A binder for this site had to cover nonpolar side chains while accommodating the acidic and basic groups scattered among them, on a surface formed by helices and proline-containing loops. The target was an addiction module component from Nonlabens, possibly a single domain of it, and the binder was a nanobody. All structures and changes in binding described here were computed, not measured.

Target sequence: MKKEASIIIHQLRTAVHPEKKLMEIWRELELYEDDEKEETLADLDTKRQEFMAQGDEEFGNMLEKIITDIRIGIKPPQPKNVPKRF

Starting nanobody, the initial parent sequence: EVQLVESGGGLVQPGGSLRLSCAASGFTFMLGSMSWVRQAPGKGLEWIGRIGLFSYTDYNPSLKSLVTISRDNSKNTLYLQMNSLRAEDTATYYCAKGKDDYGFYSDDIDELDYWGQGTTVTVSS

Predicted structure:
């Protein structure tokens, strides 16, 4: 089910482990249909612009980097407990 | 190319305080998860803590009350504040990072790929 950008932002800002929460959300986004994924990224970019306008540049710049990496096809890192192949 | 340079080490009396700096370049500093690690003479590496995305910090439980990690993104500089220093805090202190910009593996010394040269702290009367 597609997650609203406002919920994504709330989860990131309130997570005990924000890096792990981000990777969970990113992996979920990679399962969306292309149009749903882009709609979600566009909504997140709108939120990024609001954070920049409010002077929260650290969070806004982090959203910008993340949105850009997803759009250019960088994939979320795998958990390091994934067994190695031999 | 990633470069990390520690500074601020020196001789300090027991009970004193010291702030170490790590100047960083060659990556997107505000997104990079970074760690502090120390090595006392004749001992193995001891992870102190890290700072990651959204300035989340995580500390070695045995050192948590003694240290504070922070960063200044405008200066590309990582800091380690140490208080109430003891003789057992004598060590070489390193800043380090892994390859993952998003910090997923940064709490594991084995996943730290880039290291500074270290700065030496000596706690002695």
């Amino acid at each position: 089910m597609k997650k609203e950008a406002s919920i994504i932002i709330h989860q990131l800002r309130t997570a005990v482990h924000p890096e792990k929460k981000l990777m969970e959300i990113w992996r979920e986004l990679e399962l969306y249909e292309d149009d749903e994924k882009e709609e979600t990224l566009a909504d997140l970019d709108t939120k990024r612009q609001e954070f920049m306008a409010q002077g929260d540049e650290e969070f806004g710049n982090m959203l910008e980097k993340i949105i850009t990496d997803i759009r250019i096809g960088i994939k979320p890192p795998q958990p390091k407990n994934v067994p190695k192949r031999f | 190319e990633v470069q990390l340079v520690e500074s601020g080490g020196g001789l300090v009396q027991p009970g004193g305080s010291l702030r170490l700096s790590c100047a960083a370049s060659g990556f997107t500093f505000m997104l990079g998860s970074m760690s502090w690690v120390r090595q006392a003479p004749g001992k193995g590496l001891e992870w102190i803590g890290r700072i990651g995305l959204f300035s989340y910090t995580d500390y070695n439980p045995s050192l948590k009350s003694l240290v504070t990690i922070s960063r200044d993104n405008s200066k590309n500089t990582l800091y380690l504040q140490m208080n109430s220093l003891r003789a057992e805090d004598t060590a070489t202190y390193y800043c380090a990072k892994g390859k993952d910009d998003y910090g997923f593996y940064s709490d594991d010394i084995d996943e730290l790929d880039y290291w500074g040269q270290g700065t030496t702290v000596t706690v002695s009367s």

Trial 1 made Y102->A + Y105->W in the binder's CDR3. Y102 had packed against target L22, M23, W26 and I66 and hydrogen-bonded to D69, while Y105 had lain against target P79 and K80, bonding to the backbone of Q78 and K80. The variant was predicted to be a far weaker binder than the parent sequence. It could not be placed reliably on the target. Losing the ring at 102 was a plausible cause, although the bulkier residue at 105 may have contributed.

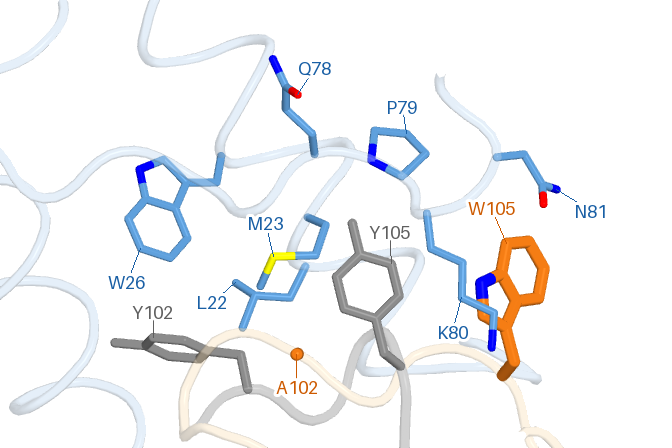
Y102->A + Y105->W laid onto the parent's pose, with old side chains gray, new ones orange and target residues, including L22, W26 and P79, blue. Here and below, any dashes link polar atoms that lie close in one sampled model; some don't hold up in repeat predictions, and the text doesn't count them.

Trial 2 made F104->I + Y105->A. Binder F104 had contacted target M23, Q78 and P79, beside the loop held by Y105. In the model, this binder performed like the parent sequence, which was retained. I104 kept the M23 contact and A105 only grazed target V82, suggesting that neither ring was essential.

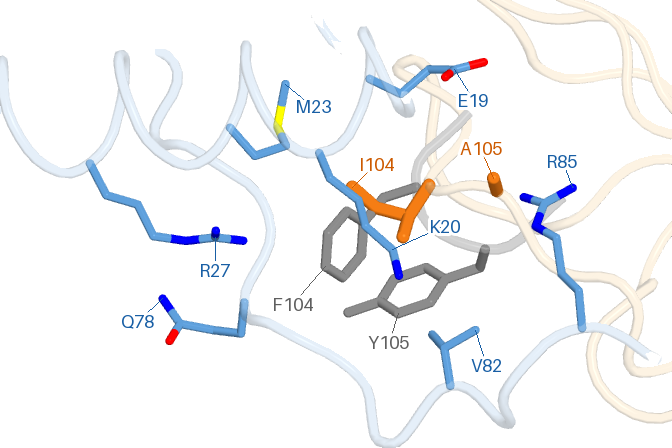
F104->I + Y105->A, with target M23, R27, Q78 and V82.

Trial 3 combined L31->Y + Y105->S. Binder L31, in CDR1, had rested on target M62 and K65, and Y105 on the target's Q78 to K80 stretch. With these substitutions made, the nanobody was expected to bind worse than the parent sequence. No dependable binding geometry emerged. Since a small residue at 105 had just been tolerated, suspicion fell on the larger, more polar tyrosine at 31.

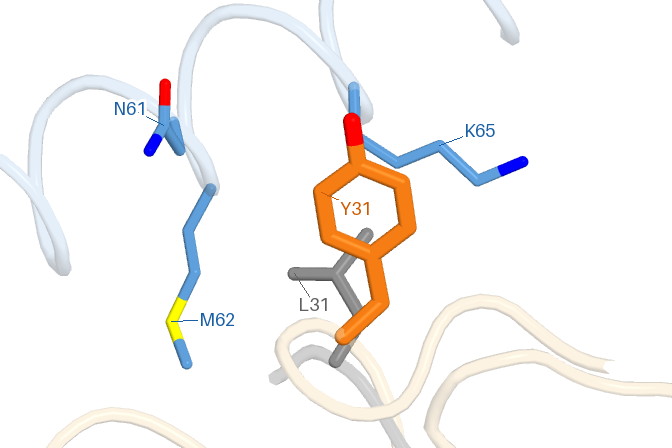
L31->Y laid onto the parent's pose, beside target N61, M62 and K65.

Trial 4 made G32->A + E111->D. Binder G32, in CDR1, had no consistent target contact, and E111, in CDR3, had only brushed target K80. The variant was predicted to engage the target about as tightly as the parent sequence and was not kept. A32 stayed off the target, while the shorter acid at 111 formed a salt bridge with K80. Exposed ion pairs often gain little over solvation by water, which may have applied here.

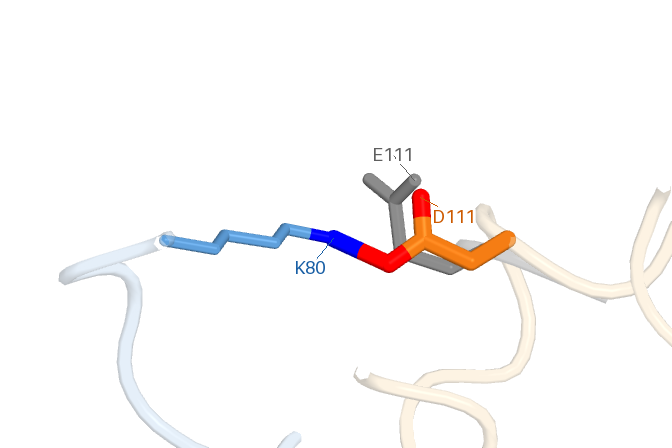
E111->D, with target K80.

Trial 5 made Y102->T alone, replacing the ring that had met target L22, M23, W26, I66 and D69. Computed affinity fell far below that of the parent sequence, and the complex had no reliable structure. Threonine retained a hydroxyl but was presumably too short to cover the nonpolar patch or reach D69.

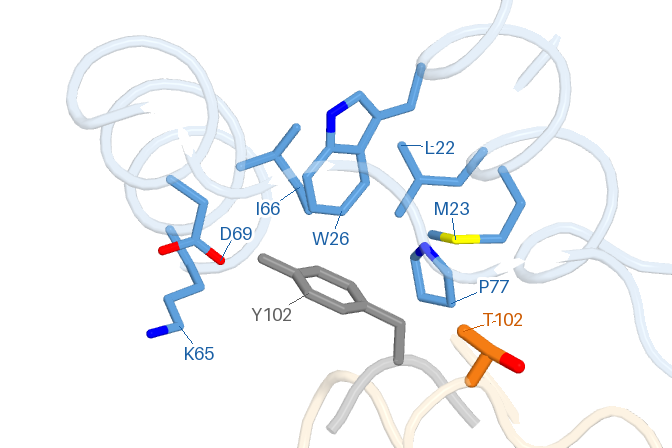
Y102->T, with target L22, M23, W26, I66 and D69.

Trial 6 made Y102->K, at the same nonpolar patch beside target D69. This binder was predicted to grip the target far less well than the parent sequence. Its placement was uncertain. Lysine could in principle pair with D69, but a flexible, charged chain was probably a poor replacement for a broad aromatic face.

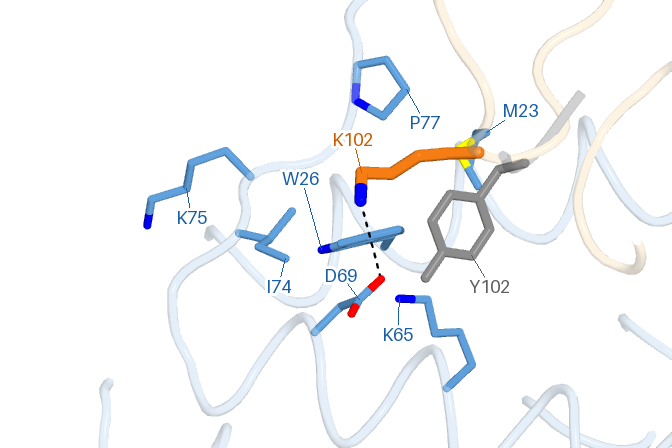
Y102->K, with target M23, W26, K65 and D69.

Trial 7 made G52->D + D100->S. Binder G52, in CDR2, had lightly touched target E19, and D100, in CDR3, had leaned on target P77. The variant was modelled as a weaker binder than the parent sequence, with no trustworthy pose. A new carboxylate near E19 might have caused crowding and repulsion, but the two substitutions were not separated.

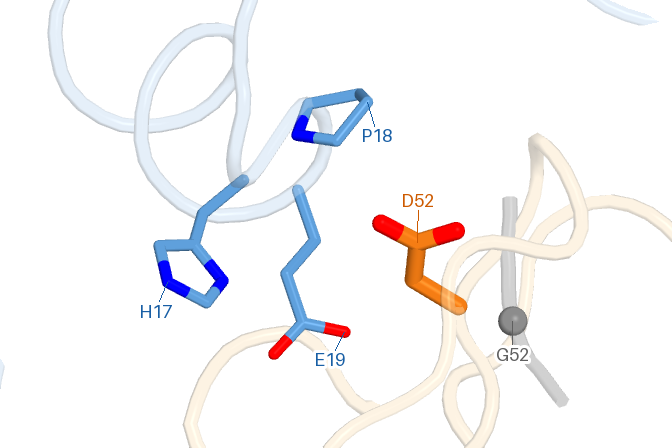
G52->D, with target H17, P18 and E19.

Trial 8 made D100->Y + Y102->W, changing the binder residues that had met target P77 and the patch around target W26, respectively. The predicted performance matched that of the parent sequence, which stayed in place. W102 kept the tyrosine's partners, including the hydrogen bond to D69, and also reached target M62 and K65. Y100 found no lasting contact, and binder F54 left M62 while gaining a backbone hydrogen bond with target E58. Gains and losses may have cancelled.

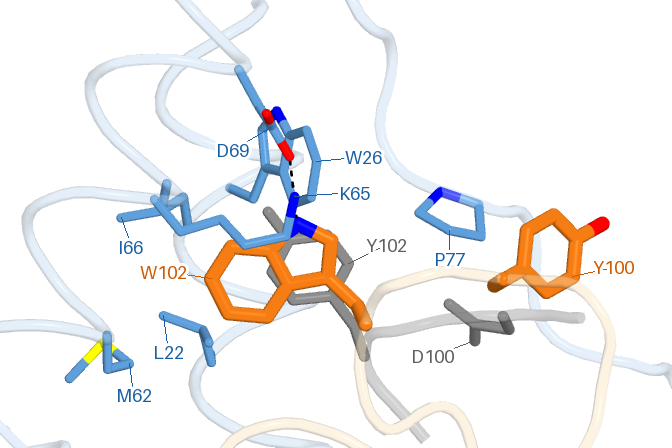
D100->Y + Y102->W, with target L22, W26, M62, D69 and P77.

Trial 9 paired Y102->W + E111->D. The tyrosine had occupied the target's W26 patch, and the glutamate had skimmed target K80. With both changes made, the nanobody was expected to bind better, and it became the parent sequence. W102 lay against target L22, W26, M62, K65 and I66 and hydrogen-bonded to D69, its indole offering a wider face while still carrying a donor. D111 bonded to the backbone of target K80, and binder D113 formed a salt bridge with that lysine. Each substitution had already appeared in a neutral pair, so this trial could credit neither alone.

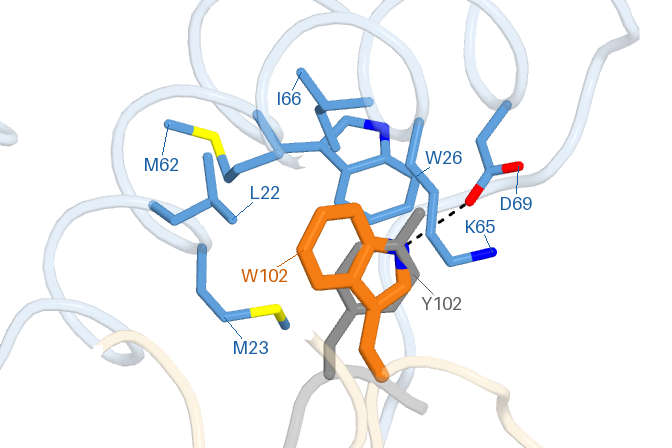
Y102->W, with target L22, W26, M62, K65, I66 and D69.

Trial 10 made G32->A, at a binder position with no regular target partner. The variant was predicted to engage the target more tightly than the parent sequence and was carried forward. A32 made no steady contact either. Binder D111 traded its backbone bond to target K80 for a salt bridge, and packing on target P18 by L53 and on target P77 by D100 lapsed. These contacts did not explain the gain, though alanine may have stiffened CDR1. This design differed from the neutral trial 4 variant only by W102, which supported a contribution from the tryptophan in this background.

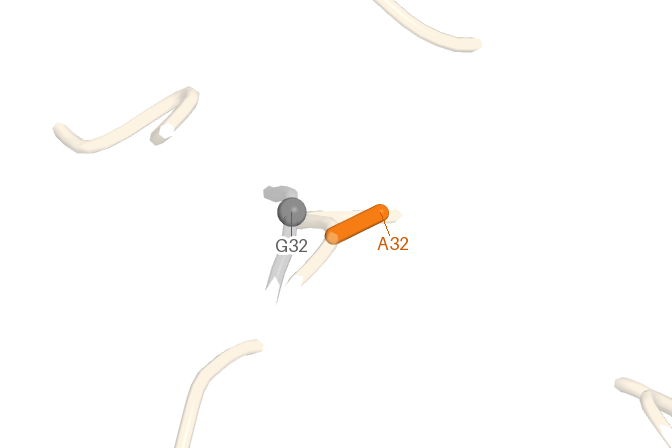
G32->A, with no target residue near enough to be drawn.

Trial 11 made F54->Y + D58->F in CDR2. Binder F54 had nestled among target P18, E58, F59 and M62, with a backbone hydrogen bond to E58, whereas binder D58 had no stable partner. Predicted affinity decreased relative to the parent sequence. Y54 kept all but the M62 contact, F58 made none, and the salt bridge to target K80 passed from binder D111 to D113. Either a hydroxyl in a largely nonpolar niche or an unpartnered phenyl ring could have been responsible.

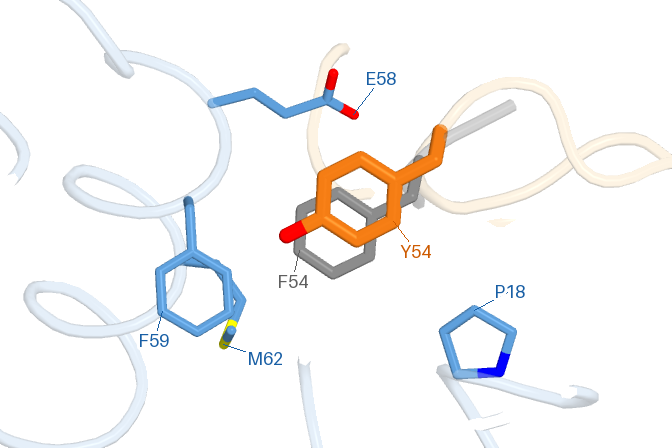
F54->Y, with target P18, E58, F59 and M62.

Trial 12 made F54->M + F104->Y. Binder F54 had filled that same niche, and F104 had been lying against target E19, L22, M23 and P77. The modelled grip was far worse than that of the parent sequence. M54 held only target P18 and F59, while Y104 moved to target P79, which binder Y105 no longer touched. Losing a rigid ring at 54 and adding a hydroxyl at 104 may both have loosened the packing.

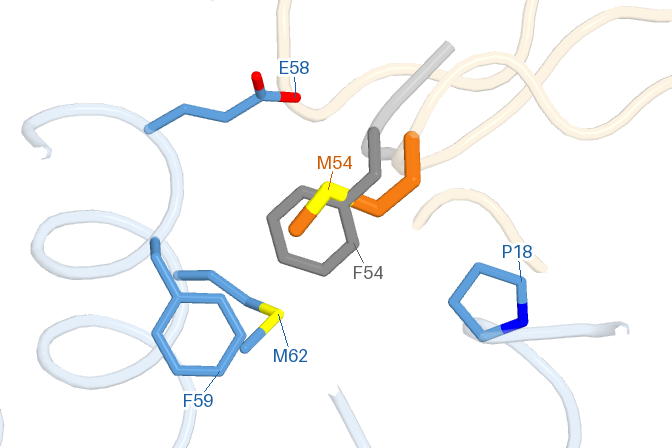
F54->M, with target P18, E58, F59 and M62.

Trial 13 made D58->E + G98->S, in CDR2 and CDR3, where neither binder residue had held a steady target contact. The variant was predicted to be a stronger binder and became the parent sequence. Binder E58 formed a salt bridge with target K84, plausibly because the extra methylene extended its reach. S98 remained out of contact, binder W102 added target M23 and P77, and binder D101 came near the like-charged target D69. The new ion pair was the simplest explanation, but an effect of serine on loop shape could not be excluded.

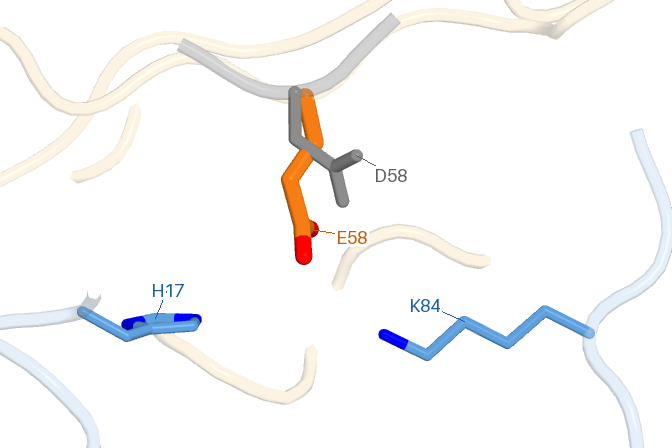
Binder D58->E, with target H17 and K84.

Trial 14 made F104->R + Y105->D. In this parent, F104 had touched target E19 and M23, and Y105 had covered target M23, P77, Q78 and P79 while hydrogen-bonding to R27. The variant was computed to underperform the parent sequence by a wide margin, and its position on the target was unresolved. Isoleucine and alanine had been tolerated here in the starting design, so the likelier problem was charge against the nonpolar surface around M23, more than loss of the rings.

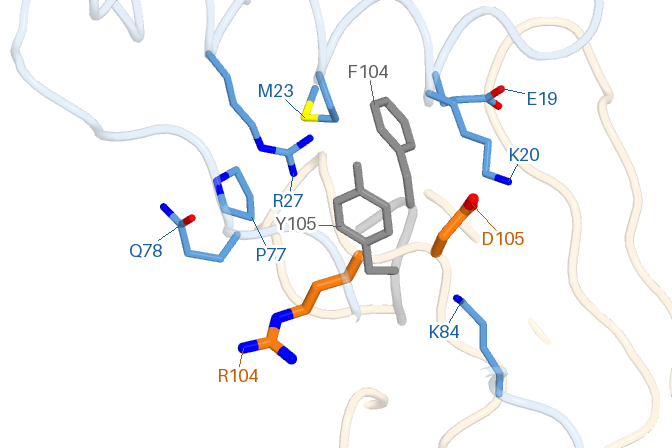
F104->R + Y105->D, with target E19, M23, R27, P77 and Q78.

Trial 15 made L31->V + R50->L. Binder L31 had spanned target N61, M62 and K65, and R50, in CDR2, had formed a salt bridge with target E19. With this pair in place, the nanobody was expected to bind worse than the parent sequence. The pose shifted, V31 reached only K65, L50 had no lasting partner, and binder F54 lost its backbone bond with target E58. Both the shorter side chain and the missing ion pair were plausible costs.

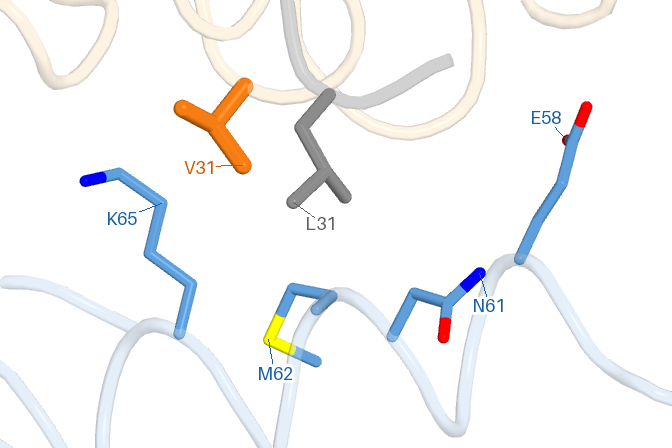
L31->V, with target E58, N61, M62 and K65.

Trial 16 made Y56->S + W102->D. Binder Y56, in CDR2, had rested on target H17 and P18, and W102 had covered target L22, M23, W26, K65, I66 and P77 while bonding to D69. This binder was predicted to engage the target far less tightly than the parent sequence. It adopted a different pose, with S56 out of contact and D102 near the like charge of target E24. The earlier losses at 102 suggested that removing that ring was enough, leaving the share of Y56 unknown.

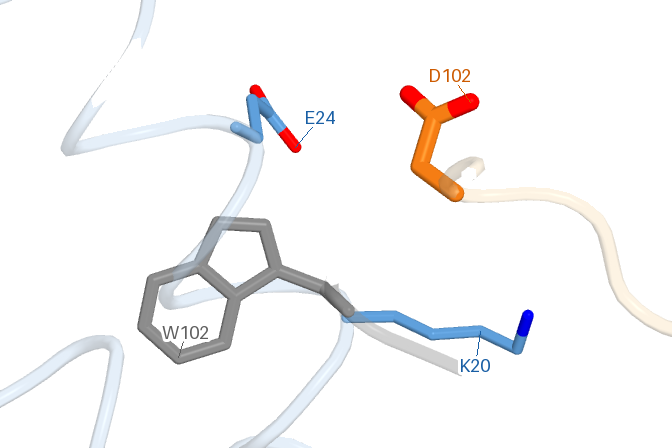
W102->D, with the parent laid onto the variant's pose and target K20 and E24 drawn.

Trial 17 made L31->A alone, trimming the leucine that had lain across target N61, M62 and K65. Predicted affinity dropped sharply from that of the parent sequence. A31 retained only K65, binder M30 slid from target E57 and E58 to M62, and binder F54 again lost its backbone bond. Leucine appeared to brace the neighboring contacts as well as make its own, consistent with the poorer results of the variants carrying valine or tyrosine there.

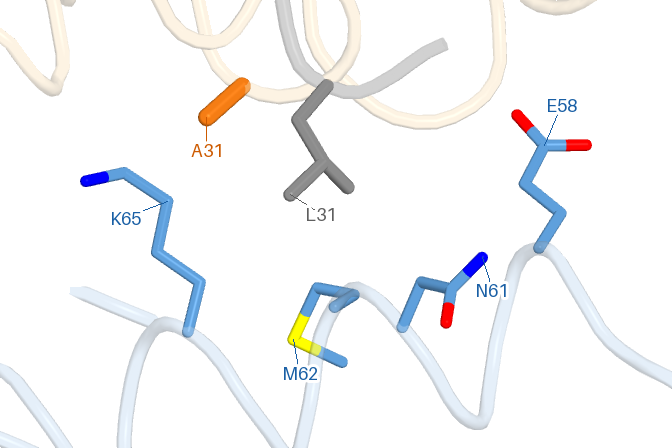
L31->A, with target E58, N61, M62 and K65.

The best design was the one from trial 13, carrying G32->A + D58->E + G98->S + Y102->W + E111->D. It was predicted to bind far better than the starting nanobody, with moderate confidence in the modelled interface.

Final sequence: EVQLVESGGGLVQPGGSLRLSCAASGFTFMLASMSWVRQAPGKGLEWIGRIGLFSYTEYNPSLKSLVTISRDNSKNTLYLQMNSLRAEDTATYYCAKSKDDWGFYSDDIDDLDYWGQGTTVTVSS

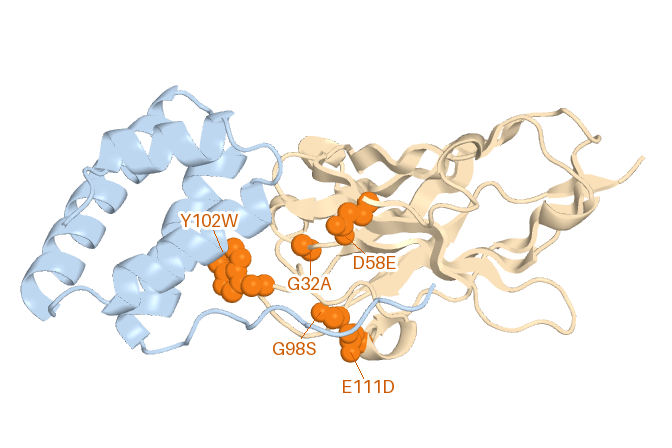
The whole final complex, with the target pale blue, the binder pale orange and the side chains that differ from the start as orange spheres.

The predictions most clearly favored a large aromatic residue with a hydrogen-bond donor at binder position 102, covering target L22, M23, W26 and I66 and reaching D69. Tyrosine served, and tryptophan did better alongside A32 and D111. They also favored leucine at binder 31, against target N61, M62 and K65. On the weaker evidence of paired substitutions, they supported phenylalanine at 54 for target P18 and F59, arginine at 50 opposite target E19, and uncharged, largely nonpolar residues at 104 and 105, where smaller side chains were tolerated.

Around that core, the preferred design set binder E58 and D111 against target K84 and K80, and replaced the noncontacting glycines at 32 and 98 with alanine and serine. Of those substitutions, only the alanine was tested alone. The predictions argued against small or charged residues at 102 and a shortened side chain at 31. Less directly, they also disfavored charges at 104 and 105, an acid at 52 beside target E19, and tyrosine or methionine at 54.